# Side-chain requirements for a minibinder against a cyanobacterial ester cyclase

An exposed β-sheet poses a mixed chemical problem: nonpolar side chains lie among hydroxyls, amides and carboxylates, and a partner must cover the former without leaving the latter short of hydrogen bonds. The site considered here, on an ester cyclase from Cyanobacteriota, is built mostly from strands, with several loop residues alongside. An 83-residue minibinder faces it with four strands of its own. Nothing is measured in a laboratory; all structures, and the effect of every change, are computed predictions.

Target sequence: MNPEDSKSILARLFDEVLTQDNQDLIDELYDESYEFIVPKLAGMTTNVVQGRENFKKRVTAFRNSFPDVVYSIDSFVSNGEIVATSFTFSGTHTNEFAGFPASNRRVDVTGIHFAQLQNGKIVKTWAGFTNIAEVLAA

Starting binder sequence: LDIDVNGLTPEEAKEKLQEKADEYRKEHPDDKDVEVLSSMFESENKDGKTRLEFAFVILANGRPLLIIAQDKDGNVNVVVFED

In the starting model, binder Leu37, Val57 and Leu59 together cover target Val77, Ile82 and Phe114, while binder Pro64, Ile67, Val79 and Phe81 lie around target Ile112, Phe114 and Trp126. Each variant is made from, and compared with, the best design so far, called the current lead. All changes are to the binder.

## 1. Ala55His, Gly62Tyr, Pro64Trp and Phe81Val

Once Ala55His, Gly62Tyr, Pro64Trp and Phe81Val are in the sequence, predicted affinity is far lower. Originally, binder Pro64 rests against target Phe114 and Trp126, and binder Phe81 against target Pro39, Ile112 and Trp126. Enlarging three small residues while removing an aromatic ring may spoil the fit, but the variant cannot be placed reliably, and no single change can be blamed.

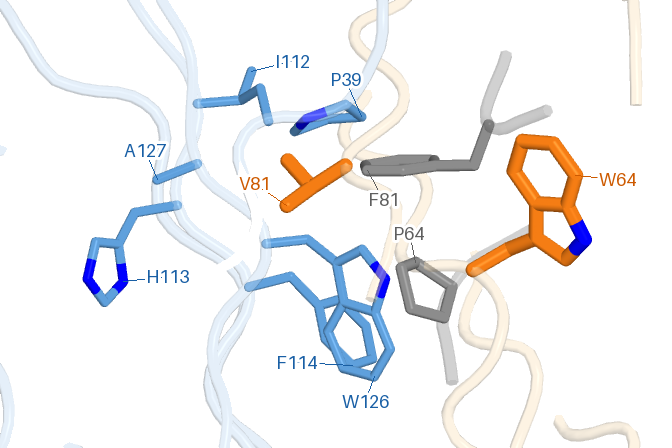
Phe81Val and Pro64Trp, overlaid on the earlier pose near target Pro39, Phe114 and Trp126, with old side chains gray, new ones orange and target residues blue. The close-ups each come from a single predicted structure, whose polar contacts are dashed; the text goes by what most predictions agree on, which may be fewer bonds.

## 2. Asp71Ala

Asp71Ala, applied to the starting design, yields a much looser predicted binder. Binder Asp71, on the third strand, lies against target Thr110. Alanine removes the carboxylate, and no dependable binding pose remains. That modest contact does not explain so large a loss.

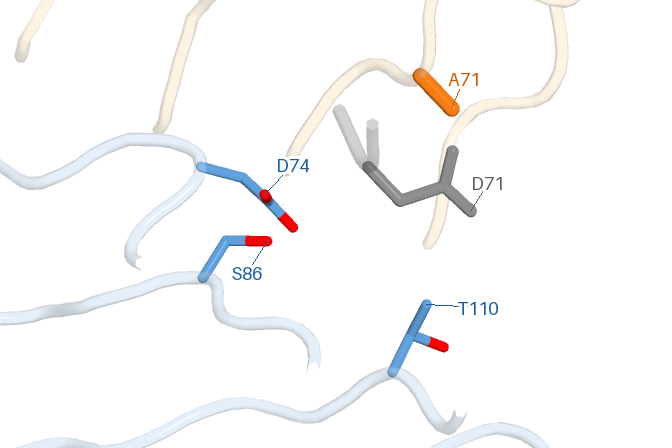
Asp71Ala, overlaid on the earlier pose beside target Asp74, Ser86 and Thr110.

## 3. Ala55Val

It seems that Ala55Val, when placed in the current lead, is favorable to predicted binding. Alanine on the binder's second strand only grazes target Ser75 and Val77, whereas valine settles against both and against target Phe76. Its extra methyl groups probably fill a gap, outweighing the loss of a hydrogen bond from binder Ser39 to the target Phe76 backbone. This variant becomes the current lead.

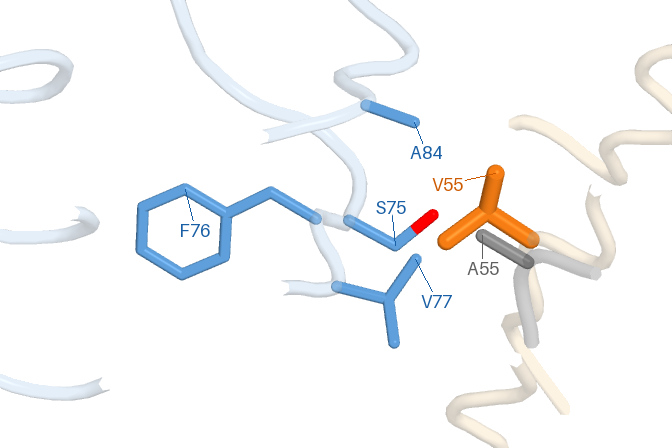
Ala55Val with target Ser75, Phe76 and Val77.

## 4. Leu37Gln

Once Leu37Gln is present, affinity is expected to be far lower. Binder Leu37, on the first strand, nestles among target Val77, Asn79 and Ile82. Glutamine is similar in size but polar, and its placement is uncertain. The likely cost is the loss of hydrocarbon packing against the target's valine and isoleucine.

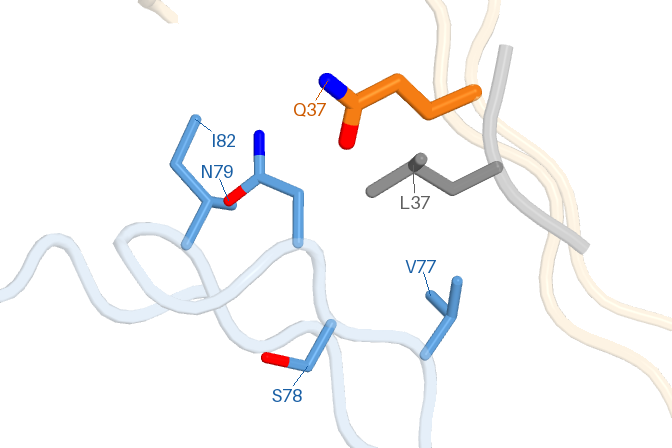
Leu37Gln with target Val77, Asn79 and Ile82.

## 5. Glu35Leu, Leu37Thr, Asn61His and Pro64Val

Glu35Leu, Leu37Thr, Asn61His and Pro64Val together yield a much looser modelled binder. Leucine cannot reproduce the hydrogen bond from binder Glu35 to target Asn79, and threonine offers less nonpolar surface than binder Leu37. Either loss could matter, as could replacing the rigid proline, but the new contacts are unresolved.

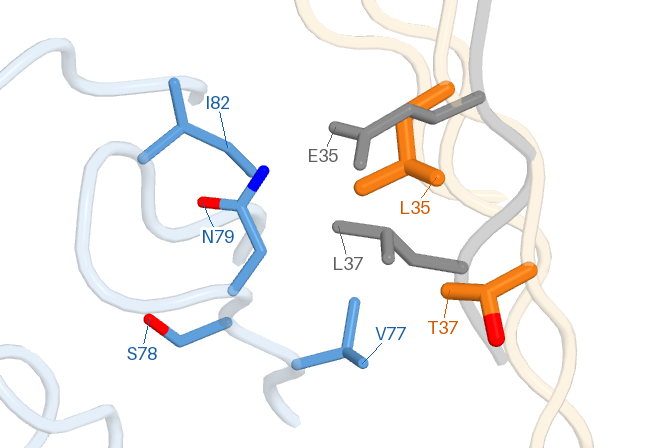
Leu37Thr and Glu35Leu, overlaid on the earlier pose near target Val77, Asn79 and Ile82.

## 6. Asn61Gln, Gln70Met and Glu82Lys

Asn61Gln, Gln70Met and Glu82Lys appear strongly unfavorable to predicted binding. Binder Asn61 and Glu82 only brush target Gln116 and Lys40, respectively, and binder Gln70 has no persistent partner. The new lysine might repel target Lys40, but there is no trustworthy pose, and these marginal contacts explain little.

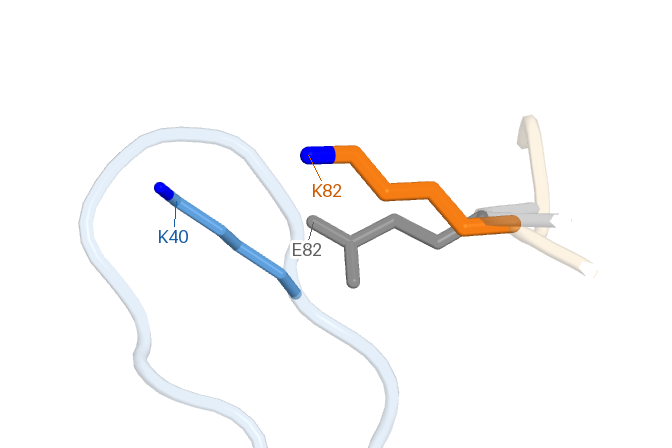
Glu82Lys, overlaid on the earlier pose beside target Lys40.

## 7. Ile67Leu, Lys72Met and Phe81Ala

With Ile67Leu, Lys72Met and Phe81Ala in the sequence, computed affinity is much lower. Binder Ile67 meets target Ile112 and Phe114, and binder Phe81 spans target Pro39, Ile112 and Trp126; binder Lys72 is peripheral. Shifting the isoleucine's branch point and deleting the ring plausibly loosen this hydrophobic cluster, though the new complex is too uncertain to confirm it.

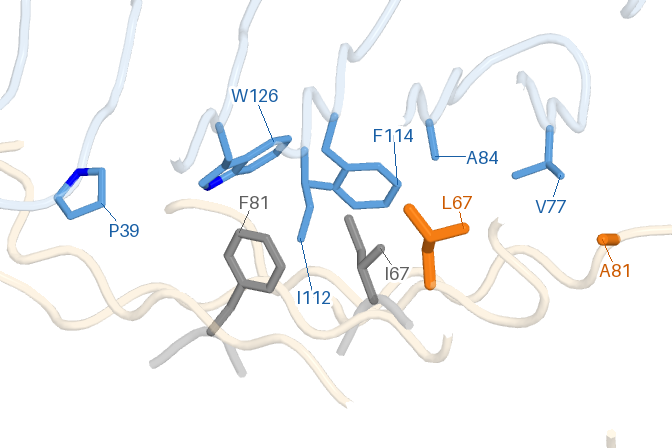
Ile67Leu and Phe81Ala with target Pro39, Ile112, Phe114 and Trp126.

## 8. Glu35Tyr, Ser39Phe, Val79Phe and Val80Asp

Applying Glu35Tyr, Ser39Phe, Val79Phe and Val80Asp yields a far weaker predicted binder. In the current lead, binder Ser39 sits against target Val77, and binder Val79 against target Leu41 and Ile112. No convincing pose survives. Aromatic rings may crowd these occupied spaces, and aspartate, a poor strand former, may unsettle the binder's fourth strand.

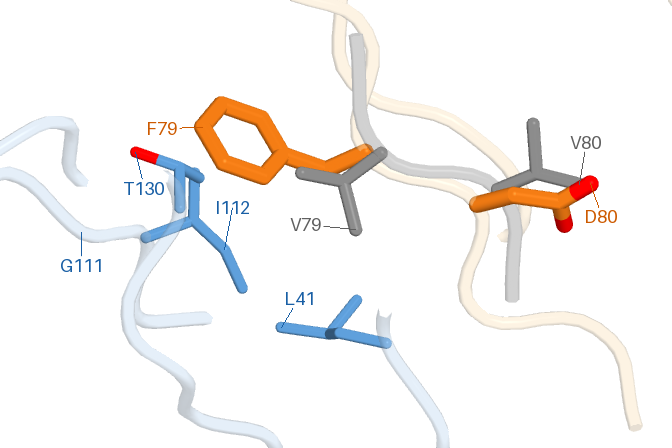
Val79Phe and Val80Asp, overlaid on the earlier pose near target Leu41, Ile112 and Thr130.

## 9. Glu35Asp, Leu37Ala and Glu82Asp

It seems that Glu35Asp, Leu37Ala and Glu82Asp are highly unfavorable to modelled binding. Both acidic residues keep their charge, but binder position 35 may no longer reach target Asn79. Alanine also removes most of the side chain that covers target Val77 and Ile82. Although the pose is unresolved, the result fits the need for nonpolar bulk suggested by Leu37Gln.

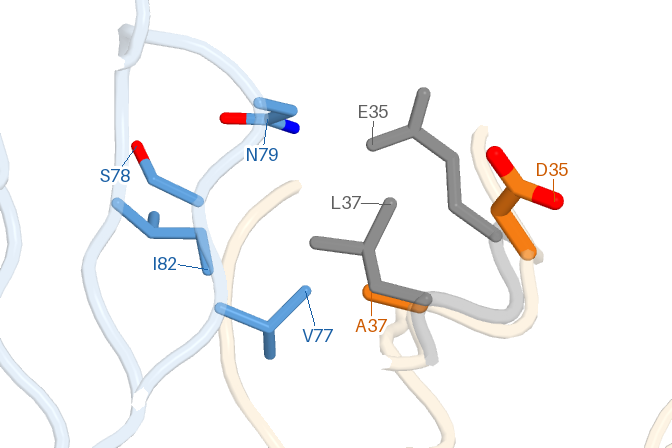
Leu37Ala and Glu35Asp, overlaid on the earlier pose near target Val77, Asn79 and Ile82.

## 10. Ser39Asn, Glu53His and Asn61Thr

Once Ser39Asn, Glu53His and Asn61Thr are in the sequence, predicted affinity is essentially unchanged. Binder Asn39 keeps the contact with target Val77 and hydrogen-bonds to the target Phe76 backbone. Binder His53 replaces a close approach of like charges with a hydrogen bond to the target Asp74 backbone, while binder Thr61 remains marginal. The new bonds may merely repay the cost of displacing water. These changes are not kept.

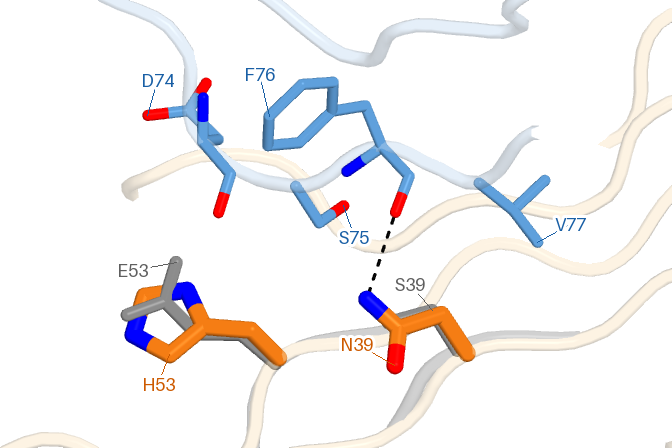
Ser39Asn and Glu53His with target Asp74, Phe76 and Val77.

## 11. Glu35Val, Leu37Ala, Arg63Asn and Ala69Arg

Glu35Val, Leu37Ala, Arg63Asn and Ala69Arg yield a binder computed to be much looser. The first three shorten side chains that meet target Asn79, Val77, Ile82 and Trp126. The fourth puts a long cation where alanine only skims target Ser86. Lost packing and crowding are both plausible, but without a settled pose they cannot be distinguished.

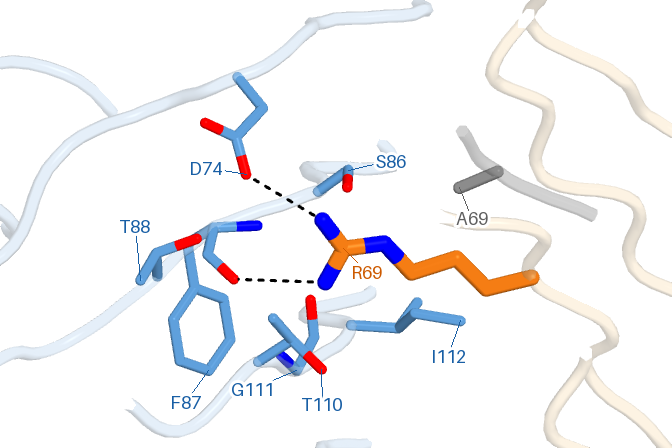
Ala69Arg with target Asp74, Ser86, Thr88 and Thr110.

## 12. Val55Tyr, Val57Ile, Pro64Leu and Lys72His

Placed in the current lead, Val55Tyr, Val57Ile, Pro64Leu and Lys72His seem very unfavorable to predicted binding. Binder Val55 already fits against target Ser75 through Val77, and binder Val57 against target Ala84 and Phe114. Larger residues there and at binder position 64 may hold the sheets apart, although the resulting geometry is undetermined.

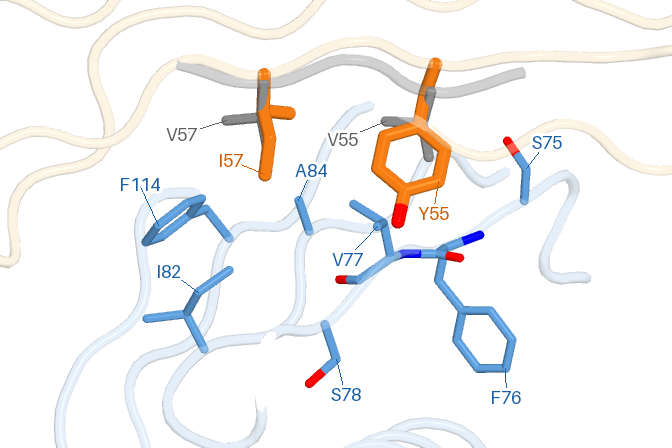
Val55Tyr and Val57Ile, overlaid on the earlier pose near target Ser75, Val77, Ala84 and Phe114.

## 13. Glu35Ile, Arg63Glu, Gln70Glu and Asp71Asn

Once Glu35Ile, Arg63Glu, Gln70Glu and Asp71Asn are introduced, expected affinity falls sharply. The isoleucine side chain cannot hydrogen-bond to target Asn79, and glutamate is generally a poorer partner than arginine for an aromatic ring such as target Trp126. Binder Asp71, sensitive in variant 2, also loses its charge. The complex is poorly defined, and the cause remains open.

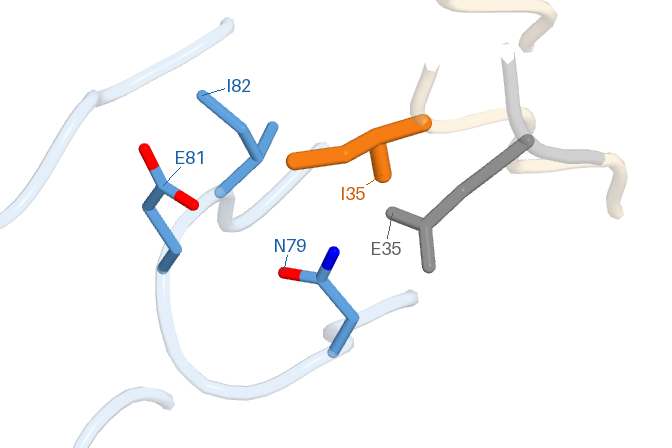
Glu35Ile with target Asn79, Glu81 and Ile82.

## 14. Glu44Phe, Asn61Asp, Gly62Asn and Asn77Gln

Glu44Phe, Asn61Asp, Gly62Asn and Asn77Gln, applied together, yield a tighter predicted binder. In a binder loop, Asn62 preserves glycine's backbone hydrogen bond to target Gln116, adds hydrogen bonds to target Asn79 and Glu81, and leans on target Ile82. On the fourth strand, the longer binder Gln77 retains contact with target Thr130 and hydrogen-bonds to it and to target Thr110. Binder Ser39 also regains its bond to the target Phe76 backbone.

Binder Phe44 has no lasting target contact, and binder Asp61 only grazes target Gln116. The two new amides are therefore the likeliest contributors, though neither is tested alone. All four changes pass into the current lead.

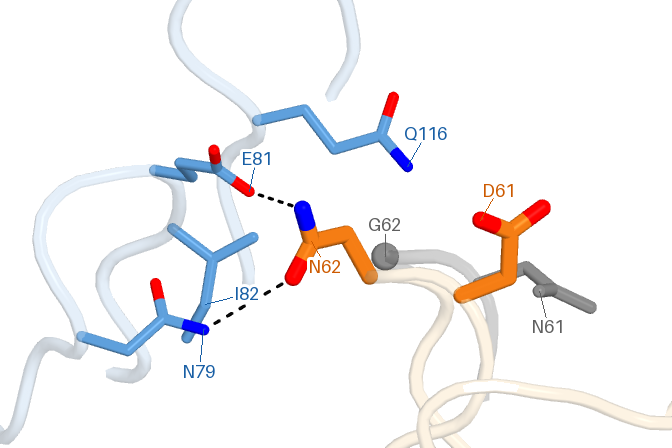
Gly62Asn and Asn61Asp with target Asn79, Glu81, Ile82 and Gln116.

## 15. Phe41Tyr, Leu52Thr and Val57Tyr

It seems that Phe41Tyr, Leu52Thr and Val57Tyr are strongly unfavorable to computed binding. Binder Phe41 contacts target Ser75, while binder Leu52 has no consistent target partner. Tyrosine may be too large for the space binder Val57 occupies beside target Ala84 and Phe114, but no secure pose is available to check this.

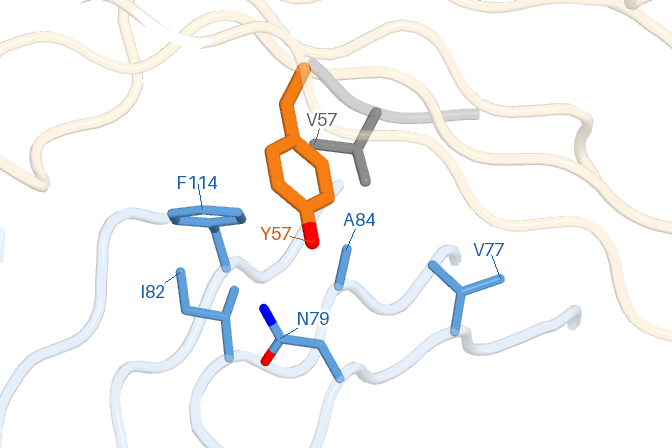
Val57Tyr with target Val77, Ile82, Ala84 and Phe114.

## 16. Leu37Pro, Arg63Phe and Pro64Ser

With Leu37Pro, Arg63Phe and Pro64Ser in place, predicted affinity is far lower. Proline lacks a backbone amide hydrogen and may distort the binder's first strand, besides sacrificing leucine's packing. The other changes replace neighboring residues that rest on target Trp126. The variant has no well-defined orientation on the target.

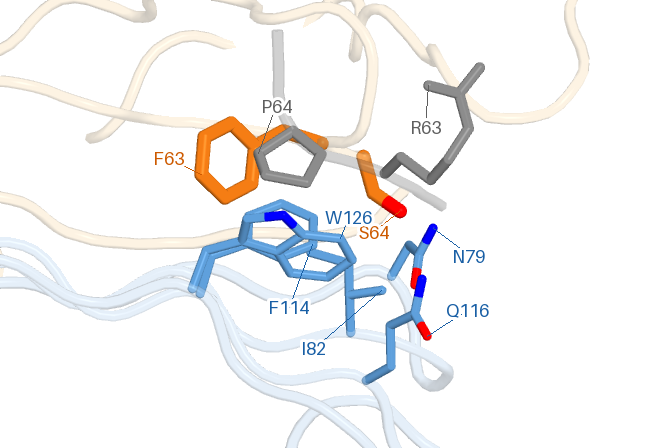
Arg63Phe and Pro64Ser, overlaid on the earlier pose near target Phe114, Gln116 and Trp126.

## 17. Lys14Leu, Ile58Leu and Ala69Asn

Lys14Leu, Ile58Leu and Ala69Asn yield a binder modelled as tighter. Binder positions 14, in the first helix, and 58, on the second strand, make no sustained target contact before or after. Binder Asn69 turns alanine's glancing approach to target Ser86 into close packing and a hydrogen bond. Pairing an amide with this hydroxyl plausibly explains the gain, although effects within the binder's fold cannot be excluded. All three changes are carried forward.

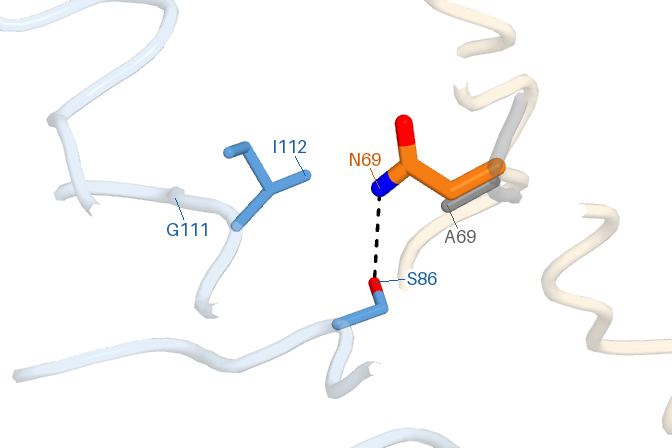
Ala69Asn with target Ser86, Gly111 and Ile112.

## 18. Ile67Ser

Ile67Ser, placed in the current lead, appears highly unfavorable to predicted binding. Serine still touches target Phe114, but offers much less nonpolar surface, and binder Phe81 loses contact with target Ile112. Binder Glu53 no longer lies close to the like-charged target Asp74, which evidently does not compensate. Isoleucine probably supports the surrounding hydrophobic cluster as well as making its own contact.

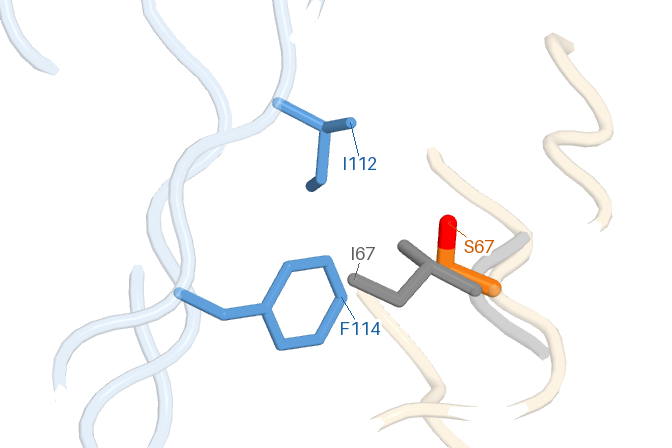
Ile67Ser with target Ile112 and Phe114.

## The final design and the preferences of the site

The best design is variant 17, predicted to bind far better than the start. It carries Lys14Leu, Glu44Phe, Ala55Val, Ile58Leu, Asn61Asp, Gly62Asn, Ala69Asn and Asn77Gln, and its interface is modelled with confidence.

Final binder sequence: LDIDVNGLTPEEALEKLQEKADEYRKEHPDDKDVEVLSSMFESFNKDGKTRLEFVFVLLADNRPLLIINQDKDGNVQVVVFED

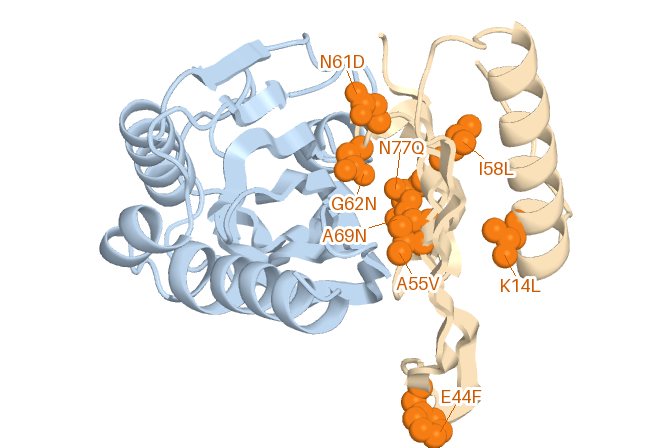
The final complex, with the target pale blue, the binder pale orange and side chains that differ from the start as orange spheres.

The predictions favor a closely fitted nonpolar core. Binder Leu37, Val55, Val57 and Leu59 supply aliphatic side chains to the patch around target Val77, Ile82 and Phe114. Binder Pro64, Ile67, Val79 and the aromatic Phe81 extend this cover across target Phe114, Ile112 and Trp126. The evidence is clearest at binder positions 37, 55 and 67, each changed alone.

Around that core, the predictions favor polar side chains that reach a partner: binder Glu35 to target Asn79, binder Asn62 to target Asn79 and Glu81, binder Asn69 to target Ser86, and binder Gln77 to target Thr130. These preferences are inferred from grouped changes, and added hydrogen bonds do not always help. Keeping binder Asp71 is also favored, for unclear reasons. The predictions argue against small or polar replacements at binder positions 37 and 67 and, less directly, against large rings at 55, 57 and 79, replacing Pro64, or shrinking Phe81.